Antibody Fv variants against Staphylococcus aureus SAOUHSC_02093

The target was the UPF0435 protein SAOUHSC_02093 from Staphylococcus aureus.

Target sequence: MAMTNEEKVLAIREKLNIVNQGLLDPEKYKNANEEELTDIYDFVQSRERLSPSEVTAIADALGQLRHE

Starting Fv, with heavy (H:) and light (L:) chains each numbered sequentially: VH: QVQLVQSGAEVKKPGASVKVSCKAFGYTFTTAFIHWVRQAPGQGLEWVGWIARGKILKNYAQKFQGRVTMTRDTSISTAYMELSRLRSDDTAVYYCARDSVRTPNFAIWGQGTMVTVSS VL: DIQMTQSPSSVSASVGDRVTIACRASESVSDFLNWYQQRPGKAPQLLIYAADNLESGVPSRFSGSGSGTDFTLTINSLQPEDFATYYCQQTVDVPLTFGGGTKLEIK

Predicted starting complex, target first:
């Protein structure tokens, strides 16, 4: 019952309330480092509200993990 | 019960680097995030930055960007802050604090590490 | 950067008094505002989080109020252990800035 990388990205995208969903394409993360992506997912899901600077930090981290 | 214990006081010359450690007791670093805050003698509190569990999710205050590096070693439940190219106005007590995660607040603090920079 | 301005910078009061400390943000911080107490030589301790939520173990004589840009910490019936320095902190945007502090002294 473990979540896939794509499922984690979908959950992050929803929590960030991103209008342009093309910015976080789940398919681009299929082969990303699972441990690092899980760390980002856990942070996002645990926070009640994300600040603008936290959103920027998350985007930077996801950009480092994106495959292709 | 979580407790944060920091490394001992340091005396450094200008231009050197310092690396302060912050070890967690009573809990592992599963979802905890570590902030670093400093306080110059007789002055207020200044936020330096934070680091999450992994290596890539972190944020530094702009004034420290390029001079500060925050790392964690989860195998020994320890976070580190390294500050390079020290100058006399970096003299301060450096605290680590644990983010409560659900809401951004610092309920748990280390005891502080005095870093003195003098020639 | 969001600047946090505390007033007064110091206050003298007696045991049993009621004291209020103000904190003003340079732009809205919603309710992302914490209050800390720091005794000399000690690390800060969390009193109030999210503007008006009392941290577990903190005496009920402490309370917080406000939202947006104007916030207040109130201490009812001061006790000897309340003489310390108090800081507000916004957590809406980095750097997570603190107010300059309010030193509460016994008179």
């Amino acid at each position: 019952m473990a979540m896939t990388n794509e499922e984690k990205v979908l959950a992050i995208r929803e929590k960030l309330n991103i209008v342009n969903q093309g910015l976080l394409d789940p398919e681009k993360y299929k082969n990303a480092n699972e441990e690092e992506l899980t760390d980002i997912y856990d942070f996002v899901q645990s926070r009640e509200r994300l600040s603008p600077s936290e959103v920027t930090a998350i985007a930077d981290a996801l950009g480092q993990l994106r495959h292709e | 019960q979580v407790q944060l214990v920091q490394s001992g006081a340091e005396v450094k010359k200008p231009g050197a680097s310092v690396k302060v450690s912050c070890k967690a007791f009573g809990y592992t670093f599963t979802t905890a995030f570590i902030h670093w805050v400093r306080q110059a003698p007789g002055q207020g509190l200044e936020w330096v930055g934070w680091i999450a569990r992994g290596k890539i999710l972190k944020n530094y205050a702009q004034k420290f960007q390029g001079r500060v590096t925050m790392t964690r070693d989860t195998s020994i439940s320890t976070a580190y802050m390294e500050l390079s190219r020290l100058r006399s106005d970096d003299t301060a007590v450096y605290y680590c604090a644990r983010d409560s995660v659900r809401t951004p607040n610092f309920a748990i603090w280390g005891q502080g590490t005095m870093v003195t920079v003098s020639s | 950067d969001i600047q946090m301005t505390q007033s007064p910078s110091s206050v003298s009061a007696s045991v049993g008094d009621r004291v209020t400390i103000a904190c003003r943000a340079s732009e809205s911080v919603s309710d992302f505002l914490n209050w800390y107490q720091q005794r000399p030589g000690k690390a800060p301790q969390l009193l109030i989080y999210a503007a008006d939520n009392l941290e577990s173990g903190v005496p009920s004589r402490f309370s917080g109020s406000g939202s947006g840009t104007d916030f207040t910490l109130t201490i009812n019936s001061l006790q000897p252990e309340d003489f310390a320095t108090y800081y507000c902190q916004q957590t809406v945007d980095v750097p997570l800035t603190f107010g300059g502090g309010t030193k509460l002294e016994i008179k």

All structures and outcomes here were computed from models of the interface, not measured.

The first mutant, H:Gly54Ser in CDR-H2, came out ahead in the prediction. The glycine backbone had hydrogen-bonded to target Asp39, whereas the serine bonded to target Glu36, suggesting that a small hydroxyl suited this acidic stretch of helix. Neighbouring H:Ile56 also shifted from target Glu36 to Ile40. This mutant became the incumbent, the design on which further replacements were made.

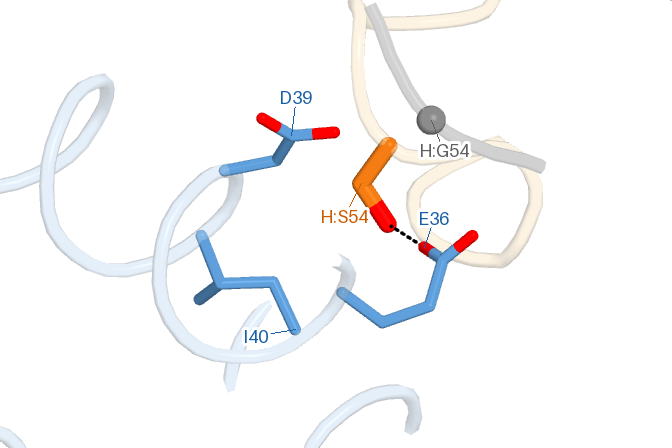
H:Gly54Ser, with the old residue in gray, the new in orange, and target Glu36, Asp39 and Ile40 in blue. In every panel, a dashed line is a polar contact in that particular model; a bond that most other predictions lack is treated as absent in the text.

H:Pro104Gln, in CDR-H3, left predicted binding essentially unchanged. Glutamine kept the proline's contact with target Arg47 and added hydrogen bonds to target Ser51 and Glu54. These may only have repaid the cost of desolvating an amide and loosening the loop. Proline stayed.

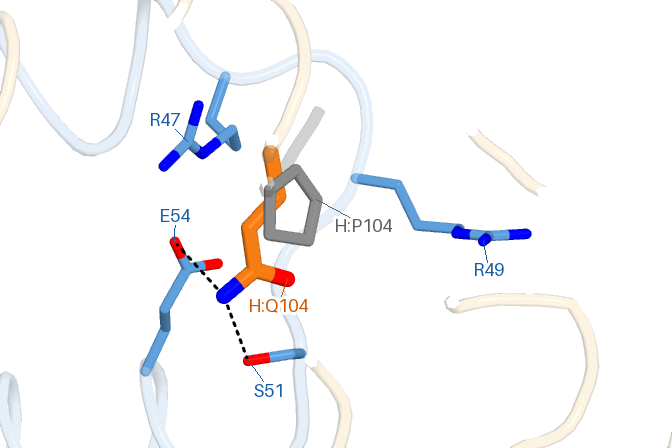
H:Pro104Gln beside target Arg47, Arg49, Ser51 and Glu54.

With H:Ser100Ala, also in CDR-H3, predicted affinity decreased, and serine was retained. Either residue bonded to target Arg47 through its backbone, so direct contacts did not explain the loss. Adjacent H:Val101 lost its own backbone bond to that arginine, hinting that the hydroxyl helped shape the loop.

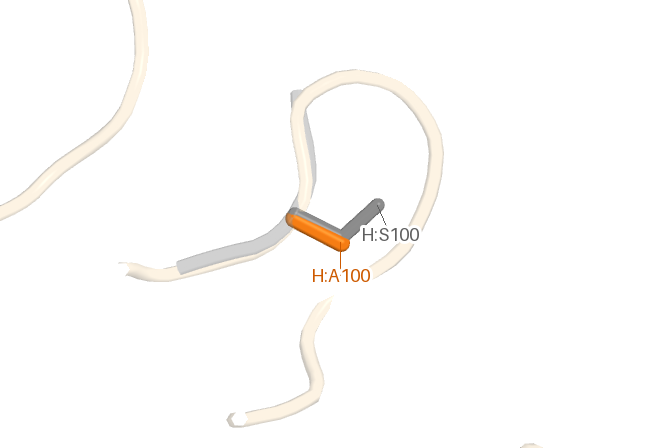
H:Ser100Ala, with no target residue near enough to be drawn.

The CDR-H1 replacement H:Thr31Gly was predicted to be damaging and was dropped. Threonine had rested against target Phe43, while glycine only grazed that helix. New contacts from H:Thr30 to target Asp42 and Ser46 apparently could not make up for the missing side chain.

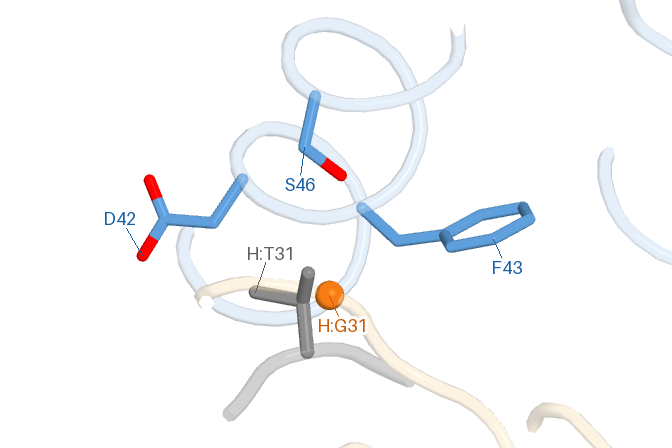
H:Thr31Gly with target Asp42, Phe43 and Ser46.

H:Trp50Arg, in CDR-H2, was predicted to boost binding. The tryptophan had lain against target Ala57, and the arginine instead hydrogen-bonded to target Ser53. A long, flexible donor probably matched this polar end of the helix better than a bulky ring did. The mutant took over as incumbent.

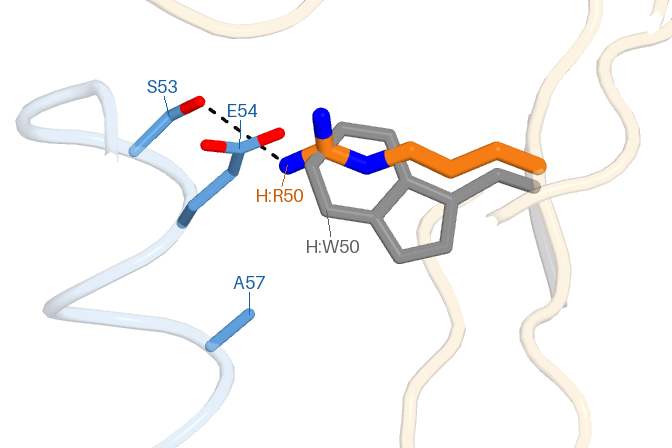
H:Trp50Arg near target Ser53, Glu54 and Ala57.

In CDR-H1, H:Phe33Leu was predicted to be tolerated, with no advantage. Leucine gave up the ring's contact with target Glu54 but still met target Phe43, so an aliphatic side chain seemed sufficient there. The incumbent stood.

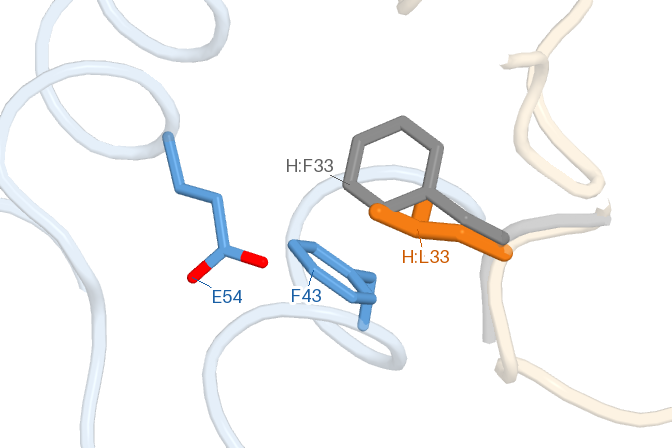
H:Phe33Leu with target Phe43 and Glu54.

Predicted binding was about the same with H:Thr31Asn, which was not kept. Asparagine lost the threonine's contact with target Asp42 and its hydrogen bond to target Ser46, yet remained against Phe43. Set beside the glycine result, this suggested that covering the target's phenylalanine was the main job of this position.

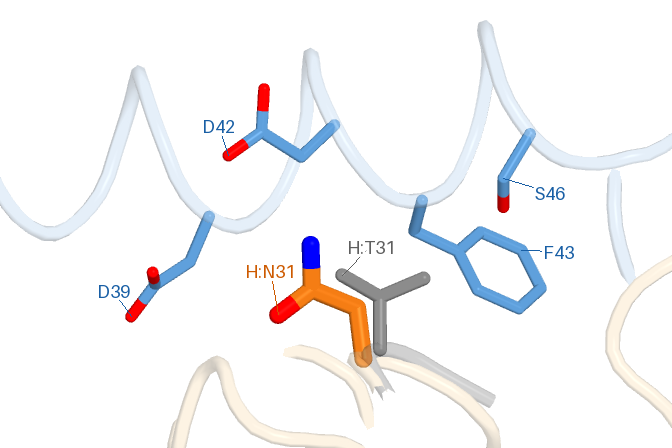
H:Thr31Asn alongside target Asp39, Asp42, Phe43 and Ser46.

H:Thr103Tyr, in CDR-H3, came out level in the prediction. Like threonine, tyrosine touched target Arg49, and it added a hydrogen bond to target Glu48 and a backbone bond to Arg47. Elsewhere H:Leu57 lost contact with target Ala61, possibly offsetting these gains. The incumbent was unchanged.

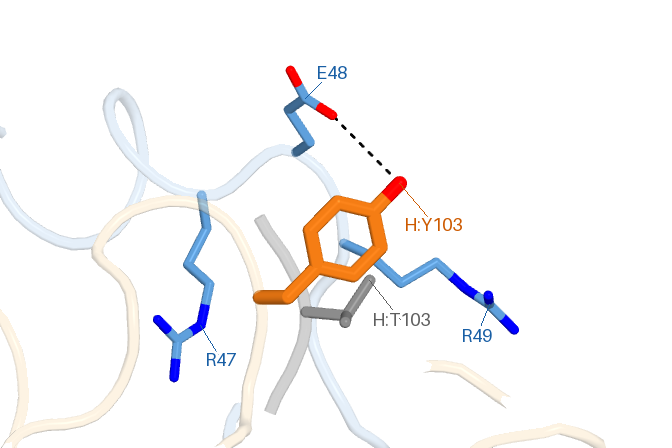
H:Thr103Tyr with target Arg47, Glu48 and Arg49.

The CDR-L3 replacement L:Val92Asp made no appreciable difference to predicted affinity and was set aside. Both residues sat against target Pro52 and made a backbone-to-backbone hydrogen bond with target Ser53, an interaction that asks little of the side chain.

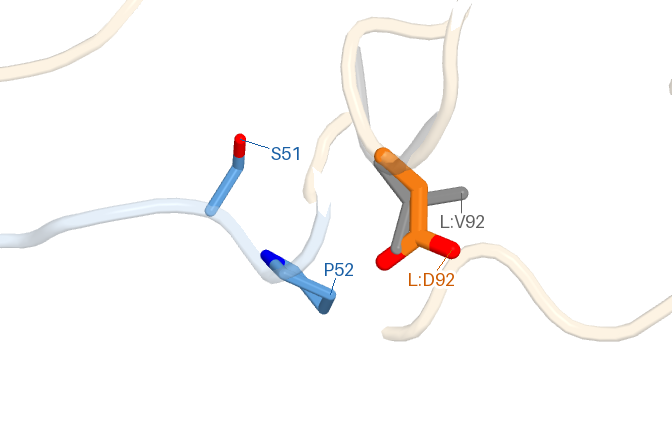
L:Val92Asp next to target Ser51 and Pro52.

The next mutant combined H:Phe33Leu, H:Arg102Lys, H:Thr103Tyr and L:Val94Ser, and predicted binding was improved. H:Leu33 contacted target Phe43 and Glu54, as phenylalanine had. In CDR-H3, H:Lys102 preserved the salt bridge to target Glu48 and the backbone pairing with Glu48 and Arg49, while H:Tyr103 stayed against target Arg49. In CDR-L3, L:Ser94 merely brushed target Ser53, like the valine before it. Elsewhere H:Arg50 settled against target Ser53, and H:Ser100 lost its backbone bond to target Arg47. These modest shifts did not explain the gain, and no single replacement could take the credit. All four passed into the new incumbent.

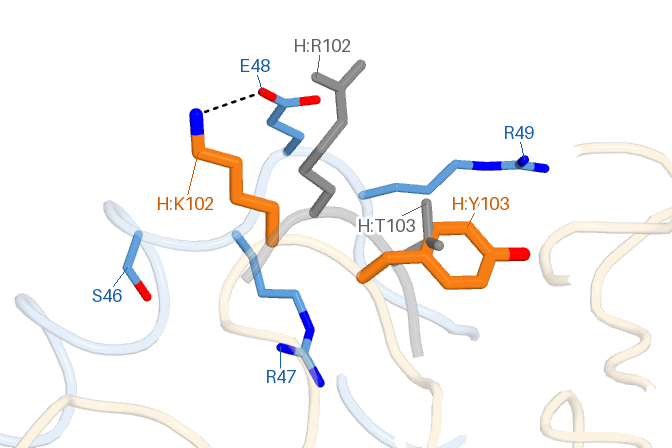
H:Arg102Lys and H:Thr103Tyr with target Ser46, Arg47, Glu48 and Arg49.

H:Tyr103Glu was predicted to be neutral, so tyrosine remained. Glutamate exchanged packing against target Arg49 for a salt bridge with it and made a backbone bond to target Arg47, while H:Pro104 lost contact with Arg47. Quite different side chains thus seemed to serve about equally here.

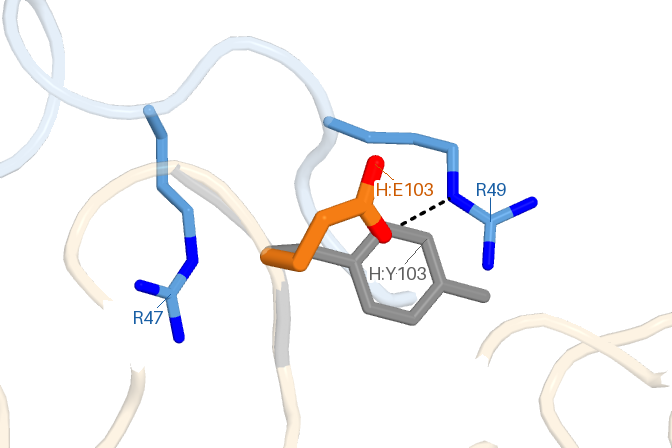
H:Tyr103Glu beside target Arg47 and Arg49.

A mutant carrying H:Leu33Lys, H:Arg50Met, H:Arg53His and H:Lys102Asp came out behind in the prediction and was discarded. H:Lys33 formed a salt bridge with target Glu54 but brought positive charge near target Arg47. H:Met50 lost the hydrogen bonds to target Ser53. In CDR-H2, H:His53 offered only a hydrogen bond to target Asp39, where arginine had formed salt bridges with Asp39 and Asp42. H:Asp102 faced the like charge of target Glu48. Poorer polar complementarity was a plausible cause, though this mutant could not apportion the blame.

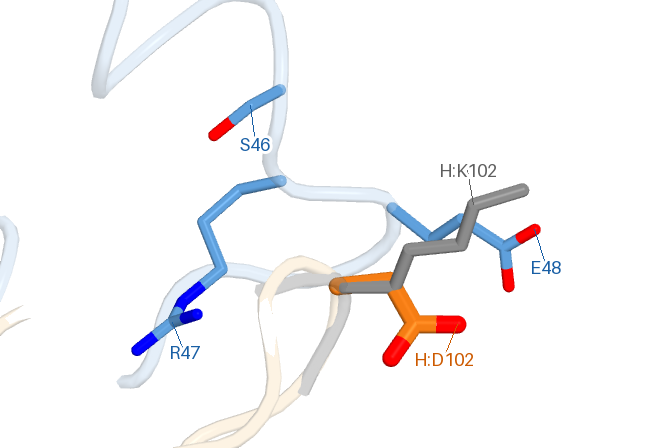
H:Lys102Asp in the combined mutant, with target Ser46, Arg47 and Glu48.

On its own, H:Lys102Asp was predicted to be tolerated, without displacing the incumbent. The salt bridge to target Glu48 gave way to neighbouring negative charges, but the backbone pairing with target Glu48 and Arg49 survived. The main chain therefore appeared to matter more than charge here, and the preceding loss probably involved the other replacements.

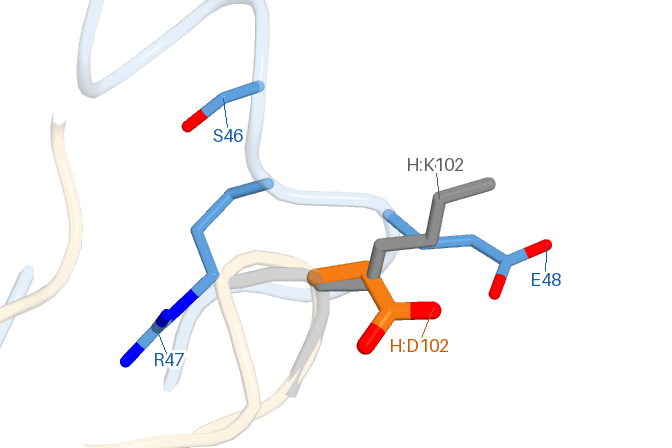
H:Lys102Asp alone, with target Ser46, Arg47 and Glu48.

Together, H:Arg50Trp, H:Arg53Pro, H:Pro104Gln and L:Val92Asp were predicted to diminish binding. H:Trp50 lay against target Glu54 and Ala57 without bonding to Ser53, and H:Pro53 scarcely reached the target, forfeiting the salt bridges to its Asp39 and Asp42. H:Thr31 also lost its hold on that helix. H:Gln104 left target Arg47 and bonded to Ser51, while L:Asp92 kept the valine's contacts. Since those two replacements had been neutral singly in earlier backgrounds, suspicion fell on the CDR-H2 pair. None was kept.

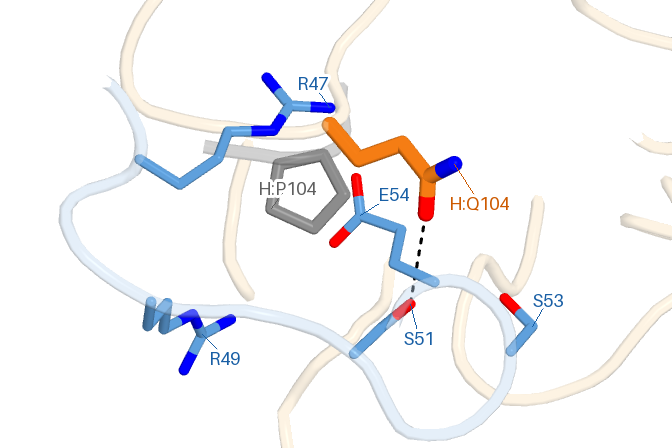
H:Pro104Gln among target Arg47, Arg49, Ser51, Ser53 and Glu54.

The best design overall carried H:Phe33Leu, H:Trp50Arg, H:Gly54Ser, H:Arg102Lys, H:Thr103Tyr and L:Val94Ser, and it came out far ahead of the start in the prediction, with a confidently modelled interface.

Final Fv: VH: QVQLVQSGAEVKKPGASVKVSCKAFGYTFTTALIHWVRQAPGQGLEWVGRIARSKILKNYAQKFQGRVTMTRDTSISTAYMELSRLRSDDTAVYYCARDSVKYPNFAIWGQGTMVTVSS VL: DIQMTQSPSSVSASVGDRVTIACRASESVSDFLNWYQQRPGKAPQLLIYAADNLESGVPSRFSGSGSGTDFTLTINSLQPEDFATYYCQQTVDSPLTFGGGTKLEIK

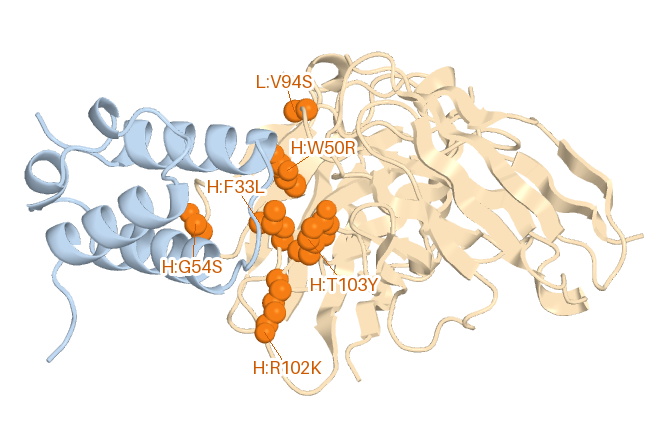
The whole final complex, with the target in pale blue, the binder in pale orange and side chains that differ from the start as orange spheres.

Against this target, the predictions favored hydrogen-bond donors in CDR-H2: H:Ser54 facing target Glu36 and H:Arg50 facing target Ser53, each supported by a single replacement. They also appeared to favor H:Arg53 opposite target Asp39 and Asp42, although it was only changed in combinations. Target Phe43 was best kept covered, by threonine or asparagine at H:31 and leucine or phenylalanine at H:33. H:Ile56 and H:Leu57 occupied the hydrophobic face of the target's helices, while H:Asp99 and L:Asp31 paired with target Arg47 and Arg49 respectively, though none of these was varied.

Along the target's loop and the start of the following helix, H:102, H:103 and L:92 accepted varied side chains, and extra polar contacts from H:103 or H:104 brought no predicted gain alone. The predictions argued against glycine at H:31, alanine at H:100, and combinations that removed both H:Arg50 and H:Arg53.